Engineer: The target is a bacterial DNA-binding protein: MLNAFRNYNRSNLLEVPKIKDLIYEIRGEQVMLDSDLALAYEVETRRINEAVARNKNKFPERFSWILTEDDLLNLRSQFATSSLKNNYGGRRYDIRVFTEQGVAMLATILKSKTAIEISIHIMDAFVTM

The starting antibody Fv, numbered sequentially along each chain, is: VH: QVQLTESGPGLVAPSQSLSITCTVSGFSLSGYSMHWVRQPPGKGLEWLVVIPALGETNYNSALKSRLSISKDNSKSQVFLKMNSLQTDDTAMYYCARGELMDYWGQGTTLTVSS VL: DIELTQSPATLSVTPGDSVSLSCRASQSVDHYLHWYQQKSHESPRLLIKYADDLESGIPSRFSGSGSGTDFTLSINSVETEDFGMYFCQQDESDPLTFGGGTKLEIK

Here is the predicted structure of the unmutated complex.
Amino acid sequence: MLNAFRNYNRSNLLEVPKIKDLIYEIRGEQVMLDSDLALAYEVETRRINEAVARNKNKFPERFSWILTEDDLLNLRSQFATSSLKNNYGGRRYDIRVFTEQGVAMLATILKSKTAIEISIHIMDAFVTM
Amino acid sequence: QVQLTESGPGLVAPSQSLSITCTVSGFSLSGYSMHWVRQPPGKGLEWLVVIPALGETNYNSALKSRLSISKDNSKSQVFLKMNSLQTDDTAMYYCARGELMDYWGQGTTLTVSS
Amino acid sequence: DIELTQSPATLSVTPGDSVSLSCRASQSVDHYLHWYQQKSHESPRLLIKYADDLESGIPSRFSGSGSGTDFTLSINSVETEDFGMYFCQQDESDPLTFGGGTKLEIK
Repeated sequence: MLNAFRNYNRSNLLEVPKIKDLIYEIRGEQVMLDSDLALAYEVETRRINEAVARNKNKFPERFSWILTEDDLLNLRSQFATSSLKNNYGGRRYDIRVFTEQGVAMLATILKSKTAIEISIHIMDAFVTM
Repeated sequence: QVQLTESGPGLVAPSQSLSITCTVSGFSLSGYSMHWVRQPPGKGLEWLVVIPALGETNYNSALKSRLSISKDNSKSQVFLKMNSLQTDDTAMYYCARGELMDYWGQGTTLTVSS
Repeated sequence: DIELTQSPATLSVTPGDSVSLSCRASQSVDHYLHWYQQKSHESPRLLIKYADDLESGIPSRFSGSGSGTDFTLSINSVETEDFGMYFCQQDESDPLTFGGGTKLEIK
């Protein structure tokens, strides 16, 4: 698993221990990837990034940012010899990450019953870190 | 505070190559996608290429054989090269930031004249 | 390629009029349609993203609506600084494409 693309089943992803495997440390902050959040919330990654773009005033850089090449290098050091591979289709070439505060803010925007339930599990995963 | 500035040769003869530079400030080039878009005089906008922060460059297929894009994050510069220039490549050339193209440079005019 | 057809090509109005500009896509672009303004001798400026989301710093007299293939940019009570070109742009699929533009001019 760690030497390949992340390919989690959603039902496995909803458990707090599995969500913790998707929390990384970048720039001294615990973060989750937009694609992993999209999988958890059962939306396309574009919907996550659209939510941020529609609500920029609610996402200061300390809540969410676009990964740089240096960030990606840091991320690789958290997987043995494996590296994160970009899964963009179409024009979605950037990877956005969210801190615990960023995910909390995203949860207030996504407001579906599913999003609320998933956000609680994600927050529990951040707290146990 | 975000600024994008294009610079290029201005006038070029047909069949020669173009090199244009986009210099950015107020943000980290390593964290954003960058686009090139052109506008022939009195006409609409044509998307040319995007170079993402991470991942693979994507070219307009109609022009792919003649275009290449690169960047130097340490110099905050994005470079567009276009080969085999024709008179209908005469246009204003813009760089634009991000997937939404929320900031544009002032543009640089290229005239291809025999 | 997704073709975006803007109409009318030119719209002549008096300041204070309210106007609507049309953009029609050759196939669905969902919400992934954006509007740009280009004044004479200036670069394009993002006005509206995702069909209906007004960009920060853009006056509230501008609004957008639509989804799928039919989109509208509305300007309530046109001001003199609003004259210029308006382009729609889609990023649903590659290549990114722009409409041919609508020229908003003084009557």

Analyst: Every structure and outcome here is predicted rather than measured.

Engineer: What do the light-chain mutations L:V29I and L:Y32W do?

Analyst: The pair is computed to be favorable and becomes the baseline. L:Y32 rests against the target's R46, whereas tryptophan also reaches R47 and E50, plausibly because its broader ring covers more of these long helical side chains. Position L:29 makes no lasting contact either way, though an indirect contribution remains possible.

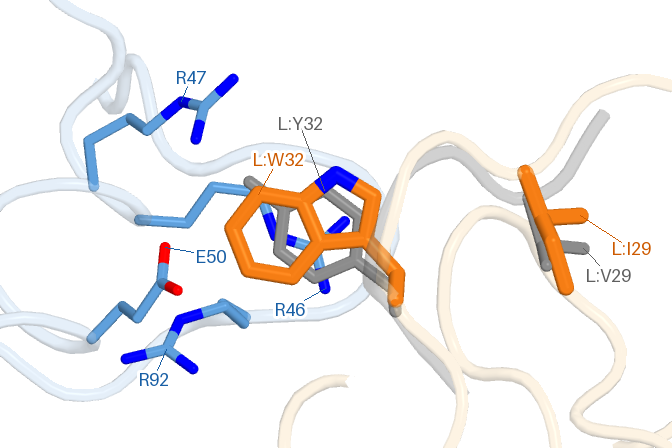
L:Y32W and L:V29I near R46, R47, E50 and R92, with old side chains gray, new ones orange and target residues blue. Throughout, dashed lines are the polar contacts of just the one model drawn; some don't hold up in repeat predictions, and the text doesn't count them.

Engineer: How about H:D102R in the heavy chain, with L:D30T?

Analyst: That is a far poorer predicted binder, with no reliable placement on the target. H:D102 only grazes the target's K56, and L:D30 has no steady partner. Removing acids and adding arginine may suit this basic surface badly, but the contacts don't establish that.

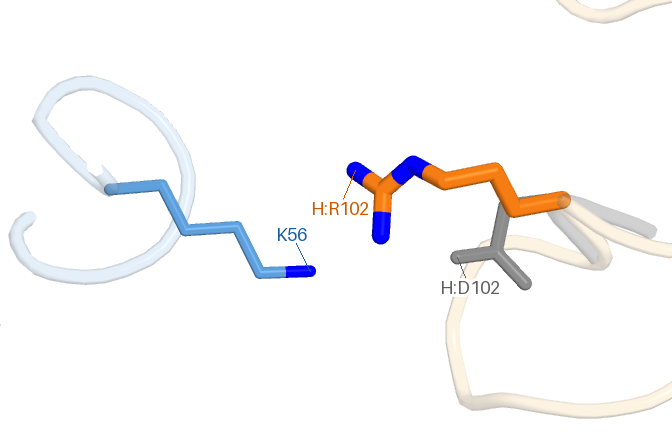
H:D102R near K56, with the variant laid onto the baseline's pose.

Engineer: And H:E56I with H:D102P?

Analyst: Predicted binding is essentially unchanged, so the baseline stays. Position H:56 has no steady contact before or after, and proline gives up only the faint touch on K56. The acid at H:102 therefore looks dispensable.

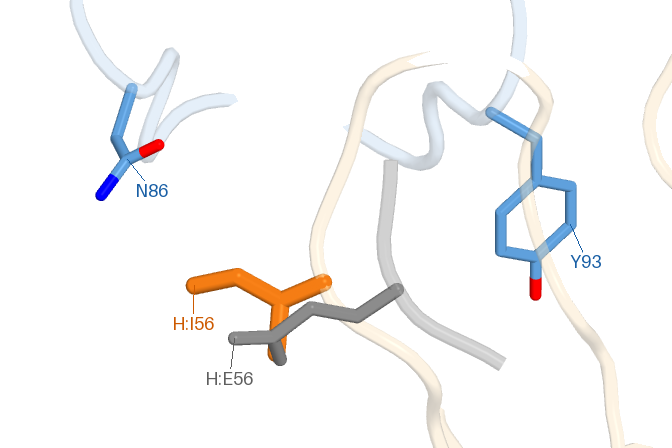
H:E56I near the target's N86 and Y93.

Engineer: What happens with H:P52G, H:L54I and L:E92D?

Analyst: They give a better predicted binder, and all are carried forward. In CDR-H2, glycine gives up proline's contact with Y93, while position H:54 moves from L67, E69 and L72 to K85. In CDR-L3, L:E92 hardly reaches R46, but the shorter aspartate forms a salt bridge with it and a backbone hydrogen bond to R91. L:D91 loses its own bridge to R46, so this is partly a handover, and no single mutation can take the credit.

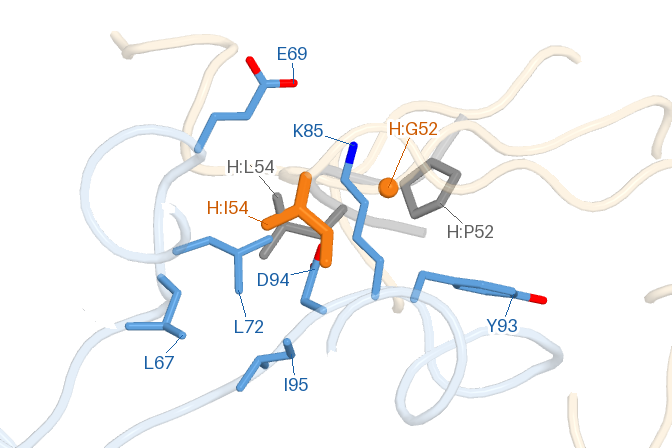
H:L54I and H:P52G among L67, E69, L72, K85, Y93, D94 and I95.

Engineer: What about H:S30A, H:N58D and L:P95Q?

Analyst: This set is computed to be favorable and joins the baseline. H:S30 skims L67, T68 and E69, whereas alanine settles against E69. H:N58 only brushes R91, but aspartate adds the charge for a salt bridge there and hydrogen-bonds to Y93. That tyrosine also gains contact with H:S33 and a backbone hydrogen bond with H:A53. Position L:95 stays clear of the target. A firmer hold on the R91–Y93 loop may explain the gain.

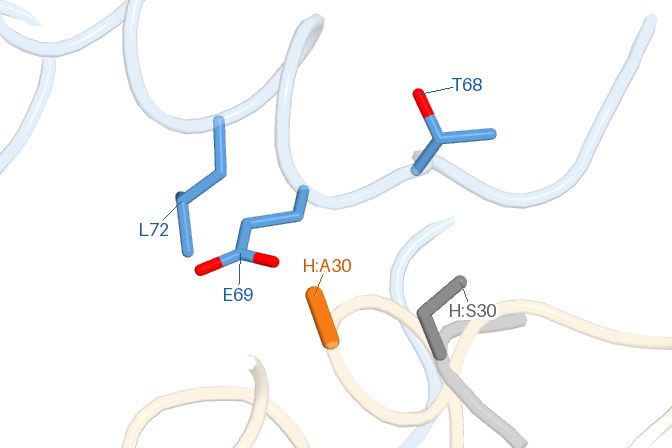
H:S30A beside T68, E69 and L72.

Engineer: How do H:A53L and H:G98Y fare?

Analyst: They are computed to be strongly unfavorable, leaving no dependable pose. In the baseline, H:A53 pairs backbones with Y93 and nestles against I95, while H:G98 lies at the edge of D94. Either larger side chain could crowd this close approach.

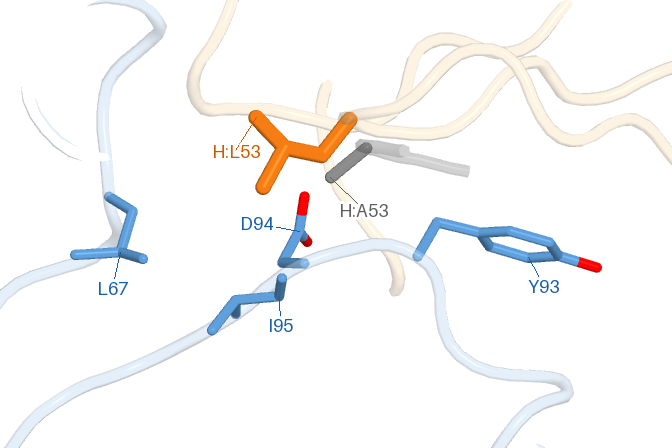
H:A53L near L67, Y93, D94 and I95.

Engineer: What comes of H:E56H with H:E99R?

Analyst: The variant is a much poorer predicted binder. H:E99 in CDR-H3 hydrogen-bonds with the target's D94 despite their like charges. Arginine might seem a natural partner, yet it loses those bonds and lies against Y93. The pose shifts, taking H:S28 and H:A30 away from T68 and E69. Position H:56 remains peripheral and tolerated isoleucine earlier, so I suspect the arginine.

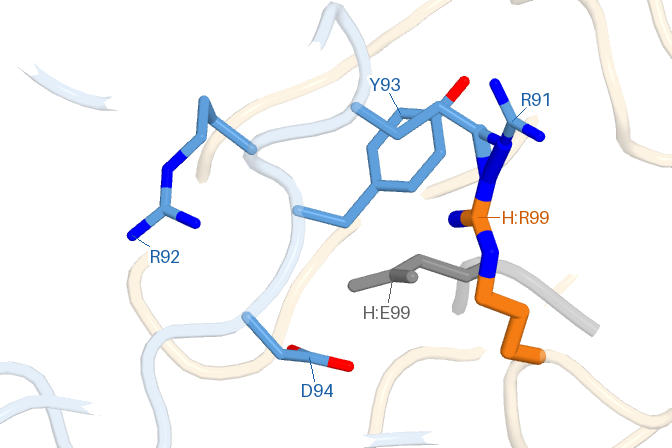
H:E99R near R91, R92, Y93 and D94.

Engineer: Suppose we combine L:W32F, L:Y50W and L:S93D?

Analyst: The combination is computed to be very unfavorable. Phenylalanine keeps R46 but loses tryptophan's reach to R47 and E50. L:W50 preserves tyrosine's contacts with E50, A53 and R54, although L:K49 leaves the target's A53. L:D93 turns a faint contact with R91 into a backbone hydrogen bond. Thinner coverage of the helix may contribute, but hardly explains so large a drop.

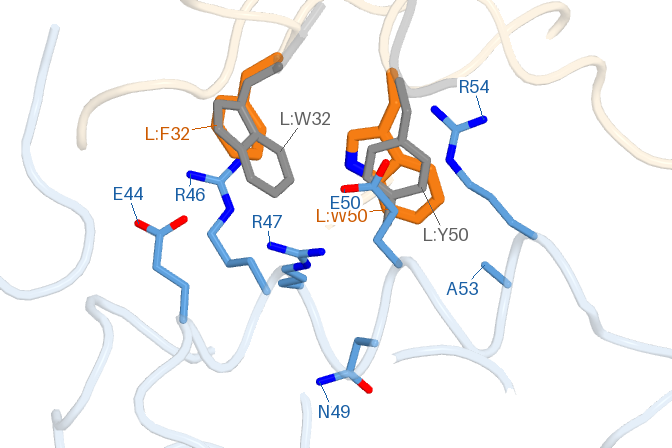
L:Y50W and L:W32F facing E44, R46, R47, N49, E50, A53 and R54.

Engineer: And H:G31D together with H:I54F?

Analyst: They make a far poorer predicted binder, whose position is uncertain. H:G31 in CDR-H1 normally forms backbone hydrogen bonds with L67 and I95, and H:I54 leans on K85. A charged side chain could disturb that backbone pairing, or the phenyl ring may not fit.

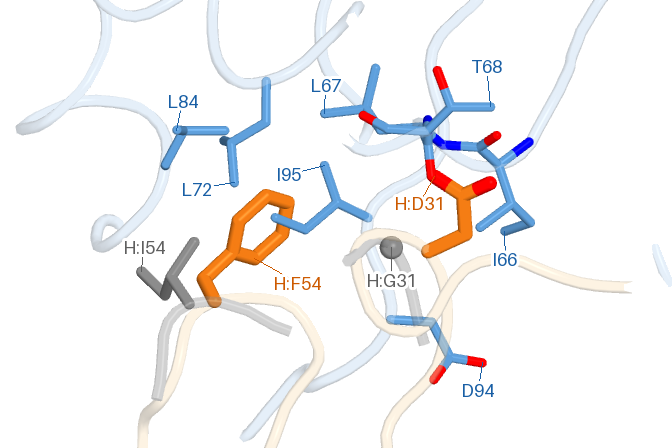
H:I54F and H:G31D near I66, L67, T68, L72, L84, D94 and I95, with the variant laid onto the baseline's pose.

Engineer: What does H:A30S do alongside L:D53S?

Analyst: The result is a poorer predicted binder. H:S30 keeps alanine's contact with E69 and adds a hydrogen bond, but H:S33 and H:A53 lose their hold on Y93. L:S53 still touches R54, though without a complementary charge. The added bond apparently cannot offset these losses.

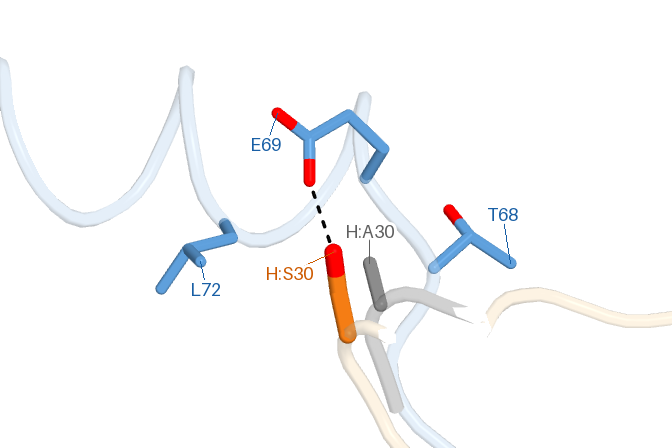
H:A30S next to T68, E69 and L72.

Engineer: How about H:G31S, L:D30V and L:D53E?

Analyst: Together they are computed to be strongly unfavorable. Serine keeps the backbone bond to I95 but meets L67 with its side chain instead of pairing backbones. Nearby, H:S28 and H:S33 lose hydrogen bonds to E69 and D94, and H:A30 leaves E69. Valine removes the salt bridge that L:D30 makes with R47 in this baseline, while L:E53 stays against R54. Either the disturbed CDR-H1 or the missing bridge could be responsible.

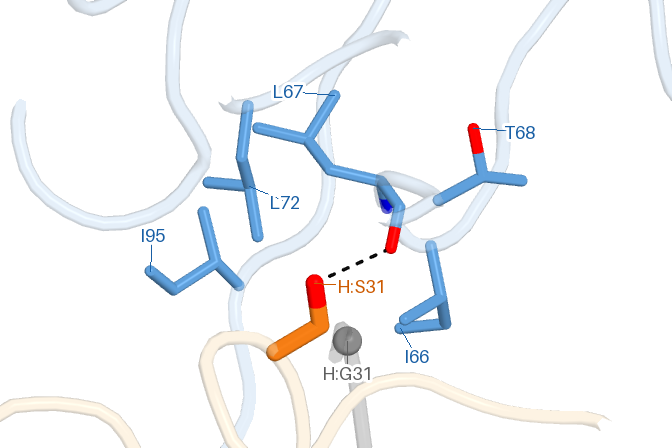
H:G31S near I66, L67, T68, L72 and I95.

Engineer: What follows from H:G52L, L:D91G and L:D94E?

Analyst: The computed effect is about neutral, and the baseline is kept. Leucine lies against R92 and Y93, where glycine only skims Y93. Position L:91 swaps its backbone bond to R46 for bonds to R92 and Y93, and L:94 stays marginal. The pose shifts, gaining contacts with L72 and D94 but losing those with E69, so the changes seem to cancel.

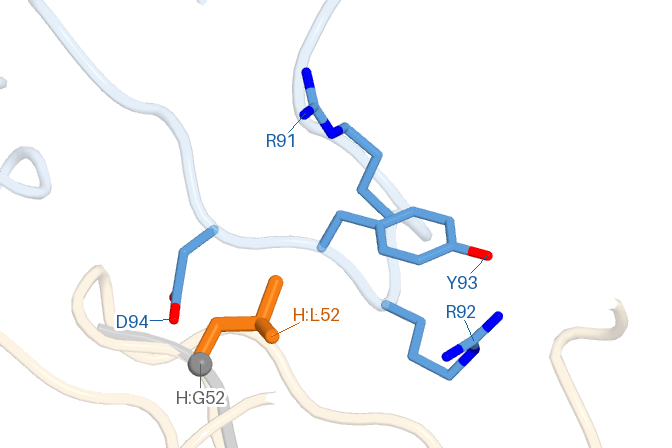
H:G52L near R91, R92, Y93 and D94, with the old binder laid onto the new pose.

Engineer: And L:H31D, L:Y50Q and L:D94E?

Analyst: These yield a much poorer predicted binder that cannot be placed reliably. L:H31 hydrogen-bonds to the target's E50, which would probably repel an aspartate. Glutamine removes the CDR-L2 ring lying across E50, A53 and R54. L:D94E, at the fringe of R91, also appears in the neutral variant, making it a less likely cause.

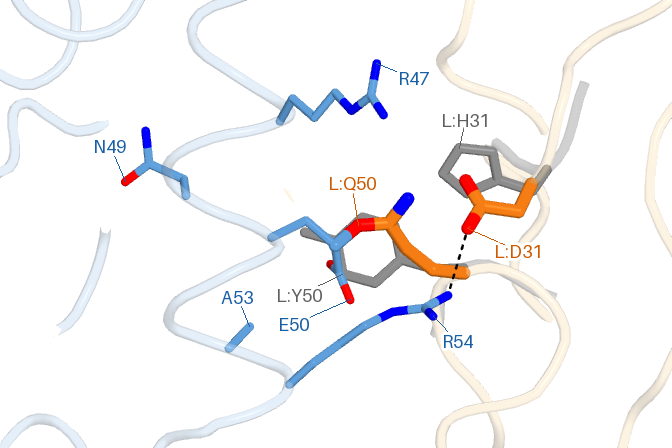
L:Y50Q and L:H31D facing R47, N49, E50, A53 and R54.

Engineer: What about H:A30S with L:W32Y and L:D53T?

Analyst: This is computed to be unfavorable. L:Y32 covers R46 but not R47 or E50, while L:T53 stays against R54 and adds a hydrogen bond. H:S30 still touches E69, yet H:S33 and H:A53 again release Y93. Those contacts arrived with alanine at H:30, suggesting that it helps seat the neighboring loops, though it never changes alone.

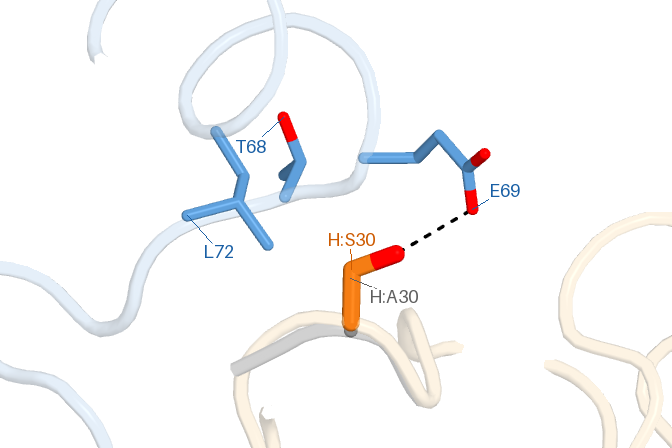
H:A30S with the target's T68, E69 and L72.

Engineer: How does H:A53M with L:D91W turn out?

Analyst: It is a far poorer predicted binder, with no trustworthy pose. Methionine replaces the small alanine beside Y93 and I95, and tryptophan adds bulk where the L:D91 backbone bonds to R46. Together with the H:A53L variant, this hints at little room at H:53, although the tryptophan could also be at fault.

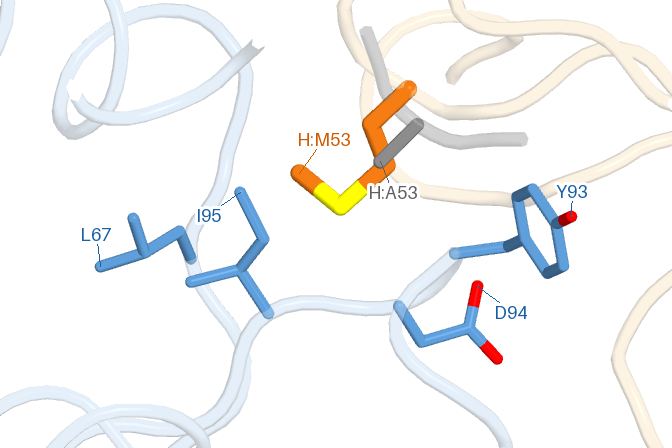
H:A53M beside L67, Y93, D94 and I95.

Engineer: Which design is best overall?

Analyst: The one carrying L:V29I, L:Y32W, L:E92D, L:P95Q, H:S30A, H:P52G, H:L54I and H:N58D. It is a far better predicted binder than the start, with a confidently modelled interface.

Its sequence is: VH: QVQLTESGPGLVAPSQSLSITCTVSGFSLAGYSMHWVRQPPGKGLEWLVVIGAIGETDYNSALKSRLSISKDNSKSQVFLKMNSLQTDDTAMYYCARGELMDYWGQGTTLTVSS VL: DIELTQSPATLSVTPGDSVSLSCRASQSIDHWLHWYQQKSHESPRLLIKYADDLESGIPSRFSGSGSGTDFTLSINSVETEDFGMYFCQQDDSDQLTFGGGTKLEIK

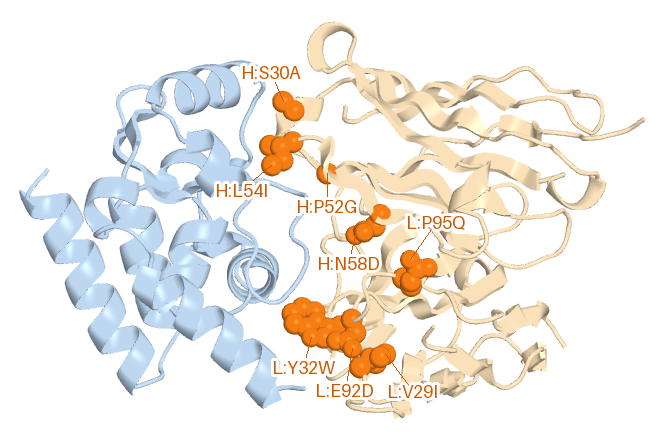
The final complex, with the target pale blue, the binder pale orange and side chains that differ from the start as orange spheres.

Engineer: So what does this target want from a binder?

Analyst: Along the helix from R46 to R54, the predictions favor aromatic cover bordered by acids. L:W32 and L:Y50 supply the rings, L:H31 hydrogen-bonds to E50, and L:D92, L:D30 and L:D52 pair with R46, R47 and R54, respectively.

Around L67–E69 and Y93–I95, they favor small residues that let the backbones approach, namely H:A30, H:G31, H:S33 and H:A53. H:D58 supplies an acid for R91, and H:E99 hydrogen-bonds with D94.

They argue against bulk at H:31 or H:53, a smaller ring at L:32, loss of the ring at L:50 or the acid at L:30, and arginine at H:99 or H:102. Because the mutations come in groups, each of these preferences remains an inference.